# Reading an antibody interface, edit by edit

The target is phosphoribosyl-AMP cyclohydrolase from Candidatus Altiarchaeales archaeon HGW-Altiarchaeales-1.

Target sequence (residues cited without a prefix): MLKKRKIDNFDLYTVIAQDYKTNEILMVAYANDEAIIKTYETGKVYYFSTSRKQLWLKGETSGHFQYVKEIYIDCDGDVILYKIEQIGAACHTGNRSCFFRKIE

Starting Fv (heavy chain H:, light chain L:, each numbered sequentially): VH: EVQLQQSGPELVKPGASVKMSCKASGYNPTKDLLHWNKQSHGKSLEWIGYILMVFEIIGYNHKFKGKATLTVDKSSSTAYMDVRTLTSEDSAVYYCGRRTKRGEYYWGQGTTLTVSS VL: DVLMTQTPLSLPVSLGDQASISCRSSQTLSDNNGDNFLEWYLQKPGQSPKLLIYKTSERFSGVPDRFSGSGSGTDFTLKISRVEAEDLGVYYCFQRFGEPPTFGGGTKLEIK

Structure prediction before any mutation:
């Protein structure tokens, strides 16, 4: 069973996007029901932006779309994993992955 | 290939409710988005709503909120539609269908509902 | 709701004729990426509808190449280059870009 958490007063799913070829973890974002349905209908990943309080088609401005290849949920249903084809950079910073800042 | 099997025809009295089913079978039968449509005799179709069974996500056409209720039994890969407070205007064939992520759409065989006063 | 208007309501043809069916939407059906969610369905007598065309012009698997879809914005067309007996029935256009998704009123393709 898929679970939502309250994020900024919205009930949202947590989504991890992973490169379907390299298995690189690209980003973590949030989705509401509409974002999940739009992703299913189009094959392009939609998220929900808590800062803009609206649906977000990943890549709509940059052209850096994410095309869904596989979908998983974790063992407790806390997180959705999208295995995706990432066009260009996943991160708004221009990096392929949002996880580019190494601490260790 | 996922196949859809809908429940049989229903003859019911006005004011009652009816619950019809759409069973998905085959490889990974809960993976697609299911839709419900209504077709009154000799008329076009109206979209009722969707179920994404794997996540139990449900949405409705505003015209059918309060009239139709969609539910899912994920363990049996079966979607249900309950239509309440029946009138003769609810007499129709009701179709379930599955939408793949590539955009393909496959229809069930339909369930005929006759509301007879 | 997006109103879908089909013309003609009835289209009598002889076998072998070209047929053309029009669908007009009350709102533009394009997203910023140029994708359209306009579809065509055929319902033969006594059967469930079946998908013919999706994304305005893409034929569904098993649909003969005599069927073609075209259009953009608010105006869409389904053409059948050479009508065969199995093509007879009611054709519906359908949009799933606006919420809720809506069907046209249907066009009956029938023998003269």
């Amino acid at each position: 069973m898929l679970k939502k958490r309250k994020i900024d007063n919205f009930d949202l799913y947590t989504v991890i996007a992973q490169d379907y070829k390299t298995n690189e973890i690209l980003m973590v974002a949030y989705a509401n029901d509409e974002a999940i349905i739009k992703t299913y209908e189009t094959g392009k990943v939609y998220y929900f932006s808590t800062s803009r309080k609206q649906l977000w088609l990943k890549g709509e401005t940059s052209g850096h779309f994410q095309y869904v290849k596989e979908i998983y949920i974790d063992c407790d249903g806390d997180v959705i994993l999208y295995k995706i084809e990432q066009i260009g950079a996943a991160c708004h910073t221009g990096n392929r992955s949002c996880f580019f800042r190494k601490i260790e | 290939e996922v196949q859809l099997q809908q429940s049989g025809p229903e003859l019911v009295k006005p004011g009652a409710s009816v619950k019809m089913s759409c069973k998905a079978s085959g490889y990974n039968p809960t993976k697609d988005l299911l839709h419900w449509n209504k077709q009154s005799h000799g008329k076009s179709l109206e979209w009722i709503g969707y179920i994404l069974m794997v996540f139990e996500i449900i949405g409705y056409n505003h015209k059918f909120k309060g009239k139709a209720t969609l539910t899912v039994d994920k363990s049996s890969s079966t979607a249900y539609m309950d239509v309440r407070t029946l009138t003769s205007e609810d007499s129709a064939v009701y179709y379930c269908g599955r939408r793949t992520k590539r955009g393909e759409y496959y229809w069930g065989q339909g369930t005929t509902l006759t509301v007879s006063s | 709701d997006v109103l879908m208007t089909q013309t003609p309501l009835s289209l009598p043809v002889s076998l072998g004729d070209q047929a053309s069916i029009s669908c007009r939407s009350s709102q533009t059906l394009s997203d910023n990426n140029g994708d359209n969610f306009l579809e065509w369905y055929l319902q033969k007598p006594g059967q469930s509808p079946k998908l013919l065309i999706y994304k305005t012009s893409e034929r569904f698997s098993g649909v003969p190449d005599r069927f073609s879809g075209s259009g953009s914005g608010t105006d869409f067309t389904l053409k059948i280059s050479r009508v065969e007996a199995e093509d007879l029935g009611v054709y519906y256009c359908f949009q799933r870009f606006g919420e809720p998704p809506t069907f046209g009123g249907g066009t009956k393709l029938e023998i003269k």

Every structure and binding effect described here is computed, not measured.

## CDR-H2

What does H:Tyr50Leu/H:Phe55Gln do to the starting design, our first parent?

Prediction: The variant ranks far worse. H:Leu50 still meets the target's Ile37. H:Phe55 lay against Leu2, Ile36, Ile71 and Ile73, whereas glutamine keeps only Leu2 and hydrogen-bonds to Tyr40. A polar amide probably suits this hydrophobic patch poorly, though neither edit is tested alone.

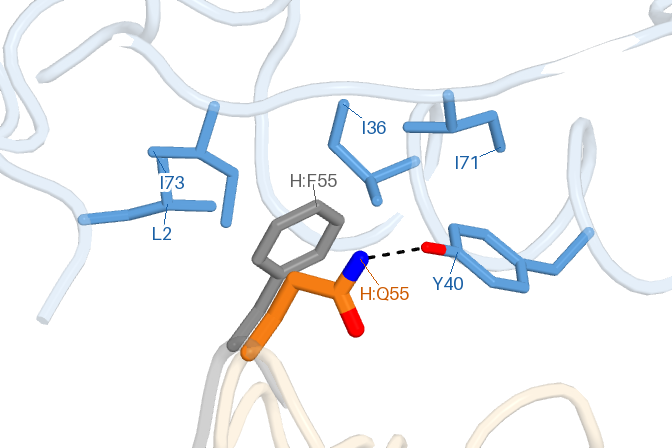
H:Phe55Gln near Leu2, Ile36, Tyr40, Ile71 and Ile73, with the old side chain gray, the new one orange and target residues blue. Here and below, any dashes link polar atoms that lie close in one sampled model; the description keeps to bonds found in a majority of the models.

How does H:Phe55Leu/H:Ile57Val compare?

Prediction: The ranking is about level, and the parent stays. H:Leu55 only grazes Leu2, Ile36 and Ile73. H:Val57 gives up Tyr13 but retains Asp33, Ile36 and Ile37. The patch appears to tolerate these smaller side chains, which remain nonpolar.

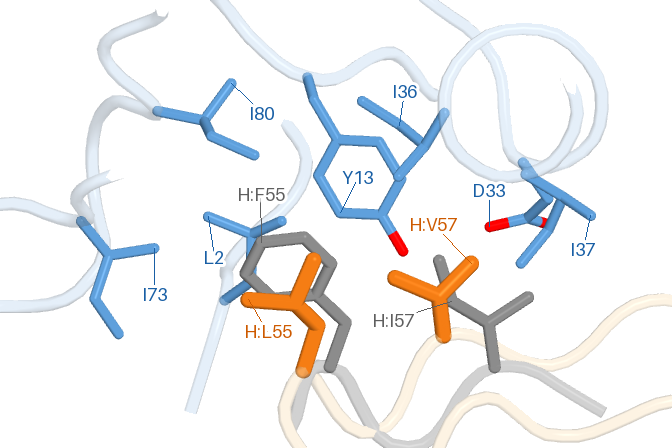
H:Phe55Leu and H:Ile57Val with Leu2, Tyr13, Asp33, Ile36, Ile37 and Ile73.

## CDR-L1 and the heavy-chain loops

What follows from H:Lys101Arg/L:Asn33Arg?

Prediction: Predicted affinity increases, making this the new parent. In CDR-H3, arginine settles against Tyr40, which lysine only brushed. In CDR-L1, L:Arg33 trades asparagine's Phe65 contact for hydrogen bonds to the backbone of Glu60 and Thr61, while L:Asp31 gains a hydrogen bond to Tyr46. Arginine's reach and hydrogen-bond donors plausibly suit this target loop, but either edit could supply the gain.

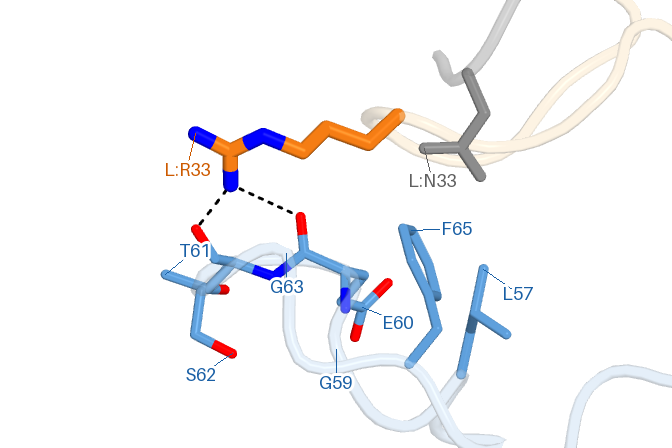
L:Asn33Arg beside Glu60, Thr61 and Phe65.

Where does H:Leu52Gly/H:Ile57Leu rank?

Prediction: It ranks far worse and is set aside. H:Leu52 covered Ile37 and Tyr40 on the target's helix, while glycine makes no lasting contact. H:Leu57 retains only Ile36, which H:Phe55 now loses. The likely cost is reduced hydrophobic coverage of the helix.

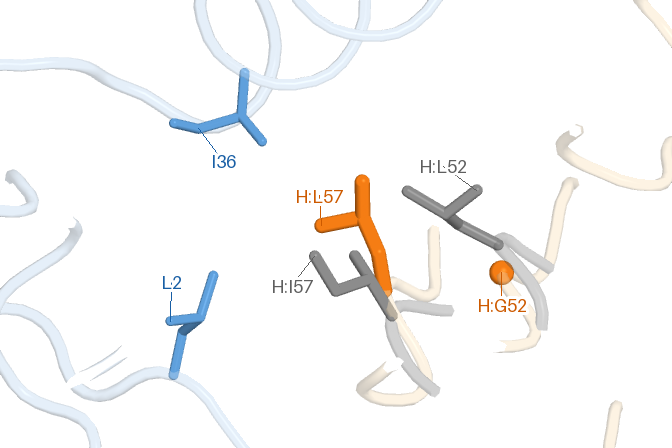
H:Leu52Gly and H:Ile57Leu near Leu2 and Ile36, with the old binder superimposed on the new pose.

How does the calculation treat H:Leu33Met/H:Leu52Lys?

Prediction: The pair is strongly disfavored. In CDR-H1, H:Met33 keeps Ile37 and swaps Glu41 for Tyr40. H:Lys52 reaches the same residues as leucine, but brings a charge to a largely nonpolar surface, a possible penalty. L:Asp31 also loses Tyr46 and Leu57, and new heavy-chain hydrogen bonds to Tyr40 do not rescue the variant.

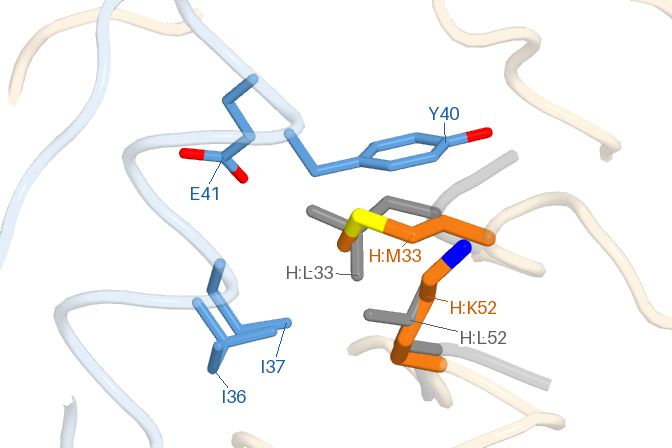
H:Leu33Met and H:Leu52Lys with Ile36, Ile37, Tyr40 and Glu41.

What is expected of H:Val54Lys/L:Phe97Leu?

Prediction: This is expected to be a much weaker binder. H:Val54 skimmed Met1 and Tyr40, and lysine finds no stable partner. In CDR-L3, L:Leu97 preserves phenylalanine's backbone hydrogen bond to Lys38. Elsewhere, L:Asp31 loses Tyr46 and Leu57. The small changes at the edited sites do not explain so large a drop.

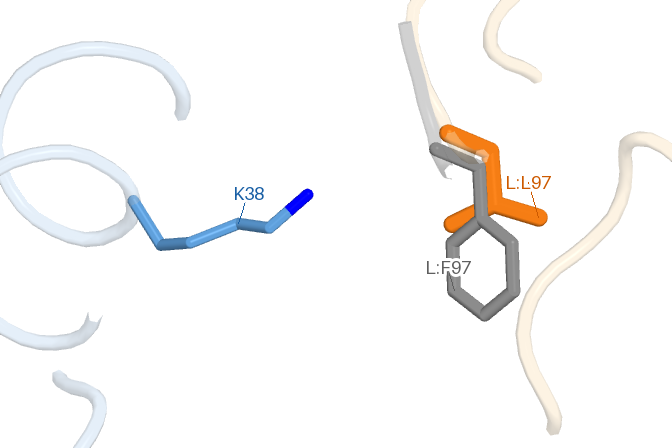
L:Phe97Leu beside Lys38.

What happens with H:Asp32Val/L:Asp31Glu?

Prediction: The variant is superior by the score and becomes the parent. Neither residue at H:32 holds a target contact. L:Glu31 keeps the Tyr46 hydrogen bond and the Leu57 contact, rests more fully against Tyr46, and no longer lies near the like-charged Glu60. Its extra length may place the charge better, although H:Val32 could contribute indirectly. H:Arg101 also gains a backbone hydrogen bond with Gly43.

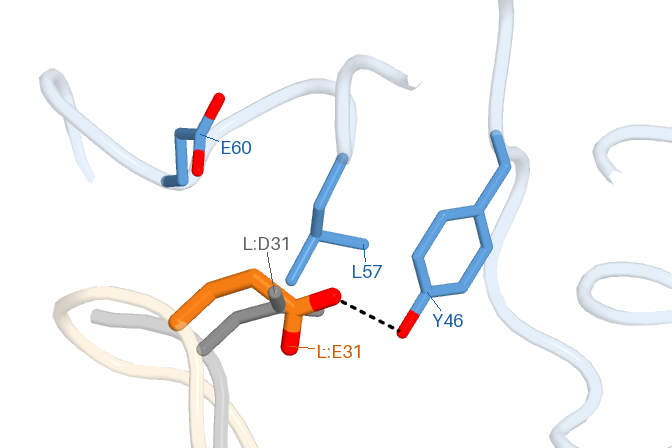
L:Asp31Glu with Tyr46, Leu57 and Glu60.

How does H:Leu52Lys/H:Thr100Leu fare?

Prediction: Predicted affinity decreases sharply, so the parent stands. H:Lys52 again keeps Ile37 and Tyr40, and H:Leu100, like threonine, only skirts Tyr40 and Glu41. The contacts alone give no explanation. Both variants containing H:Lys52 do badly, however, which suggests a cost for burying its charge.

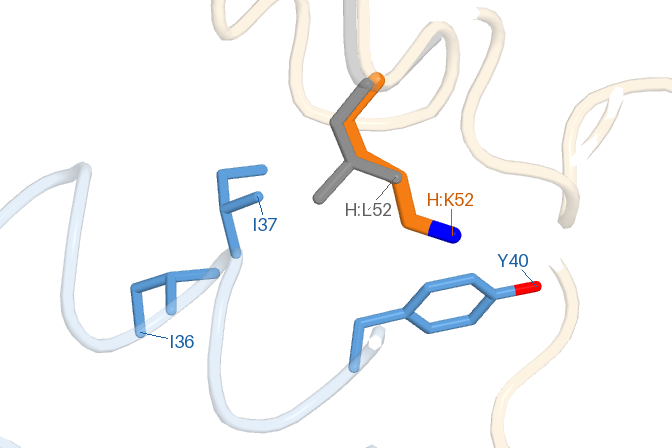
H:Leu52Lys against Ile36, Ile37 and Tyr40.

What is the effect of H:Lys31Tyr/H:Ile57Phe?

Prediction: The calculation disfavors it by a wide margin. H:Tyr31 keeps the backbone hydrogen bond to Tyr40. H:Phe57 retains Tyr13, Ile36 and Ile37, exchanging Asp33 for Leu2. The ring may fit less well than a compact, branched side chain, but the contacts do not establish the cause.

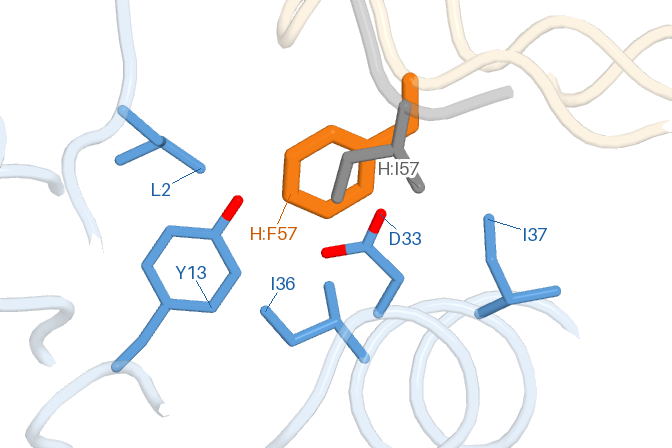
H:Ile57Phe among Leu2, Tyr13, Asp33, Ile36 and Ile37.

How does H:Tyr50Asp/L:Arg33Phe measure up to the parent?

Prediction: It is far inferior by the score. H:Asp50 makes only slight contact with Ile37, where tyrosine sat firmly. L:Phe33 lies along Glu60, Thr61 and Phe65 but cannot replace arginine's hydrogen bond to the Thr61 backbone, and L:Glu31 loses Tyr46. Both a charge beside Ile37 and the lost polar contacts could matter.

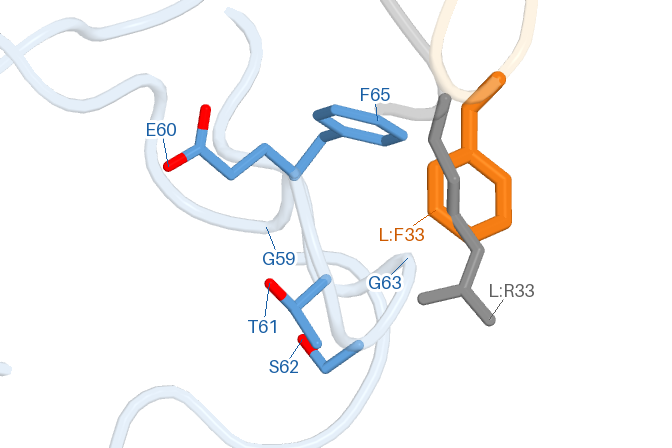
L:Arg33Phe along Glu60, Thr61, Gly63 and Phe65.

## CDR-L3 and the other loops

What comes of H:Leu33Val/L:Glu99Val?

Prediction: The calculation favors this variant, and it takes over as parent. H:Val33 keeps Ile37 and Glu41 and adds Tyr40, while H:His35 gains a hydrogen bond to Glu41. L:Glu99 sat near the target's Glu34, whereas valine is neutral and only brushes it. A closer fit on the helix and relief of charge repulsion are both plausible causes.

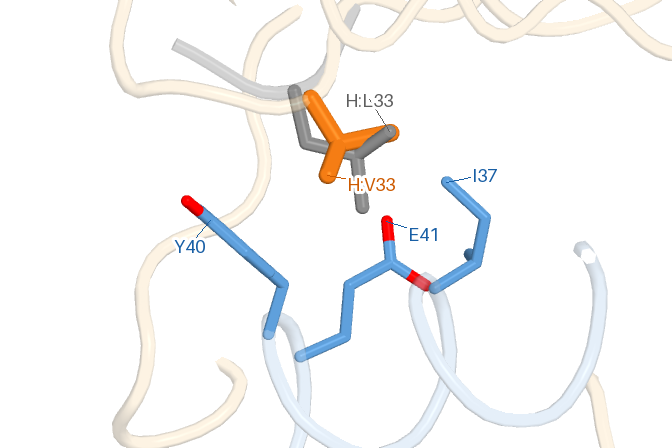
H:Leu33Val with Ile37, Tyr40 and Glu41.

Where does H:Phe55Leu/L:Asn32Lys land?

Prediction: Predicted affinity is essentially unchanged, and the edits are not kept. H:Leu55 replaces phenylalanine's contacts at Leu2, Tyr40 and Ile73 with light ones at Leu2, Ile36 and Ile73. L:Lys32 loses asparagine's hydrogen bond to the Glu60 backbone, which therefore seems dispensable here.

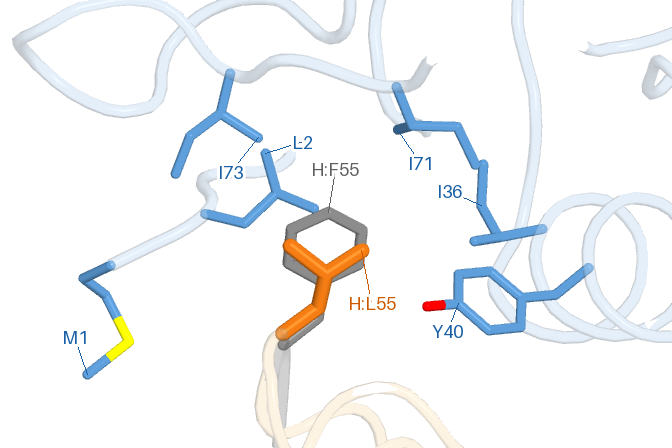
H:Phe55Leu near Leu2, Ile36, Tyr40 and Ile73.

And H:Phe55Leu/L:Val99Ile?

Prediction: It ranks about the same, leaving the parent in place. H:Leu55 again sits loosely. L:Ile99 meets Glu34 more fully than valine, while H:Arg101 loses Gly43. Leucine at H:55 has appeared with different partners without a net effect, suggesting that an aromatic ring is optional there.

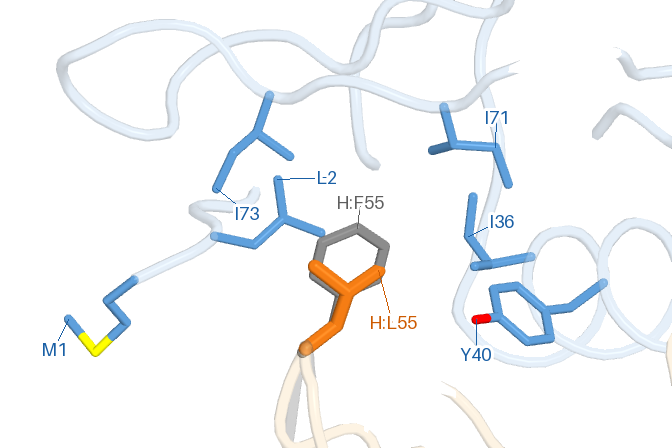
H:Phe55Leu with Leu2, Ile36, Tyr40, Ile71 and Ile73.

What does H:Lys31Val/H:Tyr50Asn do?

Prediction: The score hardly moves, and the parent is retained. H:Val31 grazes Tyr40 as lysine does in the parent, and H:Asn50 loosens the contact with Ile37. Tyrosine thus appears replaceable, so the earlier drops with leucine or aspartate at H:50 may reflect those particular side chains or their partner edits.

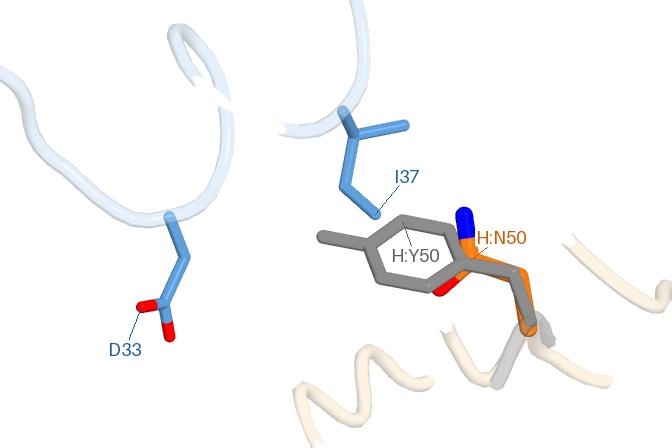
H:Tyr50Asn near Asp33 and Ile37.

How does H:Arg99Trp/L:Gly34Asp rank?

Prediction: It ranks worse and is not adopted. L:Asp34 forms a salt bridge with Lys44 and meets Phe65, where glycine only brushed Leu57. H:Trp99, however, keeps little of arginine's contact with Glu41, and H:Arg101 loses its hydrogen bonds to Gly43 and Val68. Removing a positive charge near Glu41 may outweigh the new salt bridge.

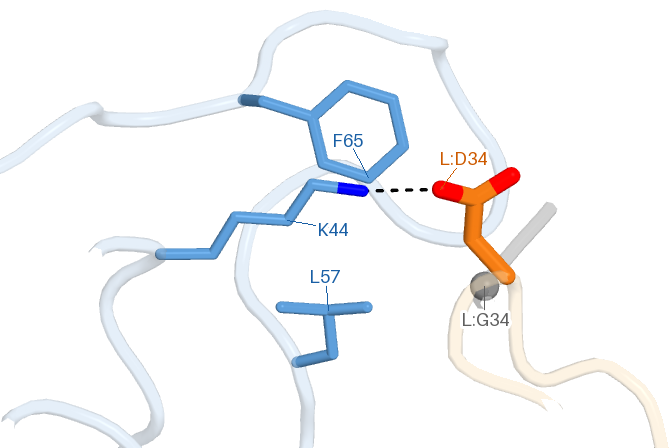
L:Gly34Asp with Lys44, Leu57 and Phe65.

## The whole interface

The best design carries H:Asp32Val/H:Leu33Val/H:Lys101Arg and L:Asp31Glu/L:Asn33Arg/L:Glu99Val. It ranks far better than the start, and its interface is predicted with confidence.

Final sequence: VH: EVQLQQSGPELVKPGASVKMSCKASGYNPTKVVLHWNKQSHGKSLEWIGYILMVFEIIGYNHKFKGKATLTVDKSSSTAYMDVRTLTSEDSAVYYCGRRTRRGEYYWGQGTTLTVSS VL: DVLMTQTPLSLPVSLGDQASISCRSSQTLSENRGDNFLEWYLQKPGQSPKLLIYKTSERFSGVPDRFSGSGSGTDFTLKISRVEAEDLGVYYCFQRFGVPPTFGGGTKLEIK

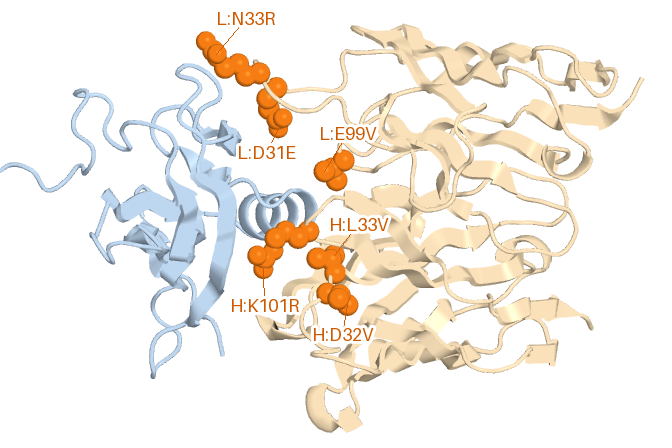
The final complex, with the target pale blue, the binder pale orange and side chains that differ from the start as orange spheres.

Since edits came in pairs, single-position preferences remain inferences. The predictions favor nonpolar coverage of Ile36, Ile37, Tyr40 and the nearby Leu2 and Ile73: valine at H:33, leucine at H:52, phenylalanine or leucine at H:55, and isoleucine or valine at H:57.

Around that patch, they favor complementary polar groups. Glu41 is met by H:His35, H:Arg99 and L:Arg96. Lys38 pairs with L:Glu31, which also hydrogen-bonds to Tyr46, and Lys44 pairs with L:Asp35. Arginines at L:33 and H:101 bind the target's backbone at Glu60 and Thr61, and at Val68 and Lys69, respectively. A neutral residue at L:99 suits Glu34.

The calculations argue against glycine or lysine at H:52, glutamine at H:55, leucine or phenylalanine at H:57, and replacing the arginines at L:33 or H:99 with aromatic rings.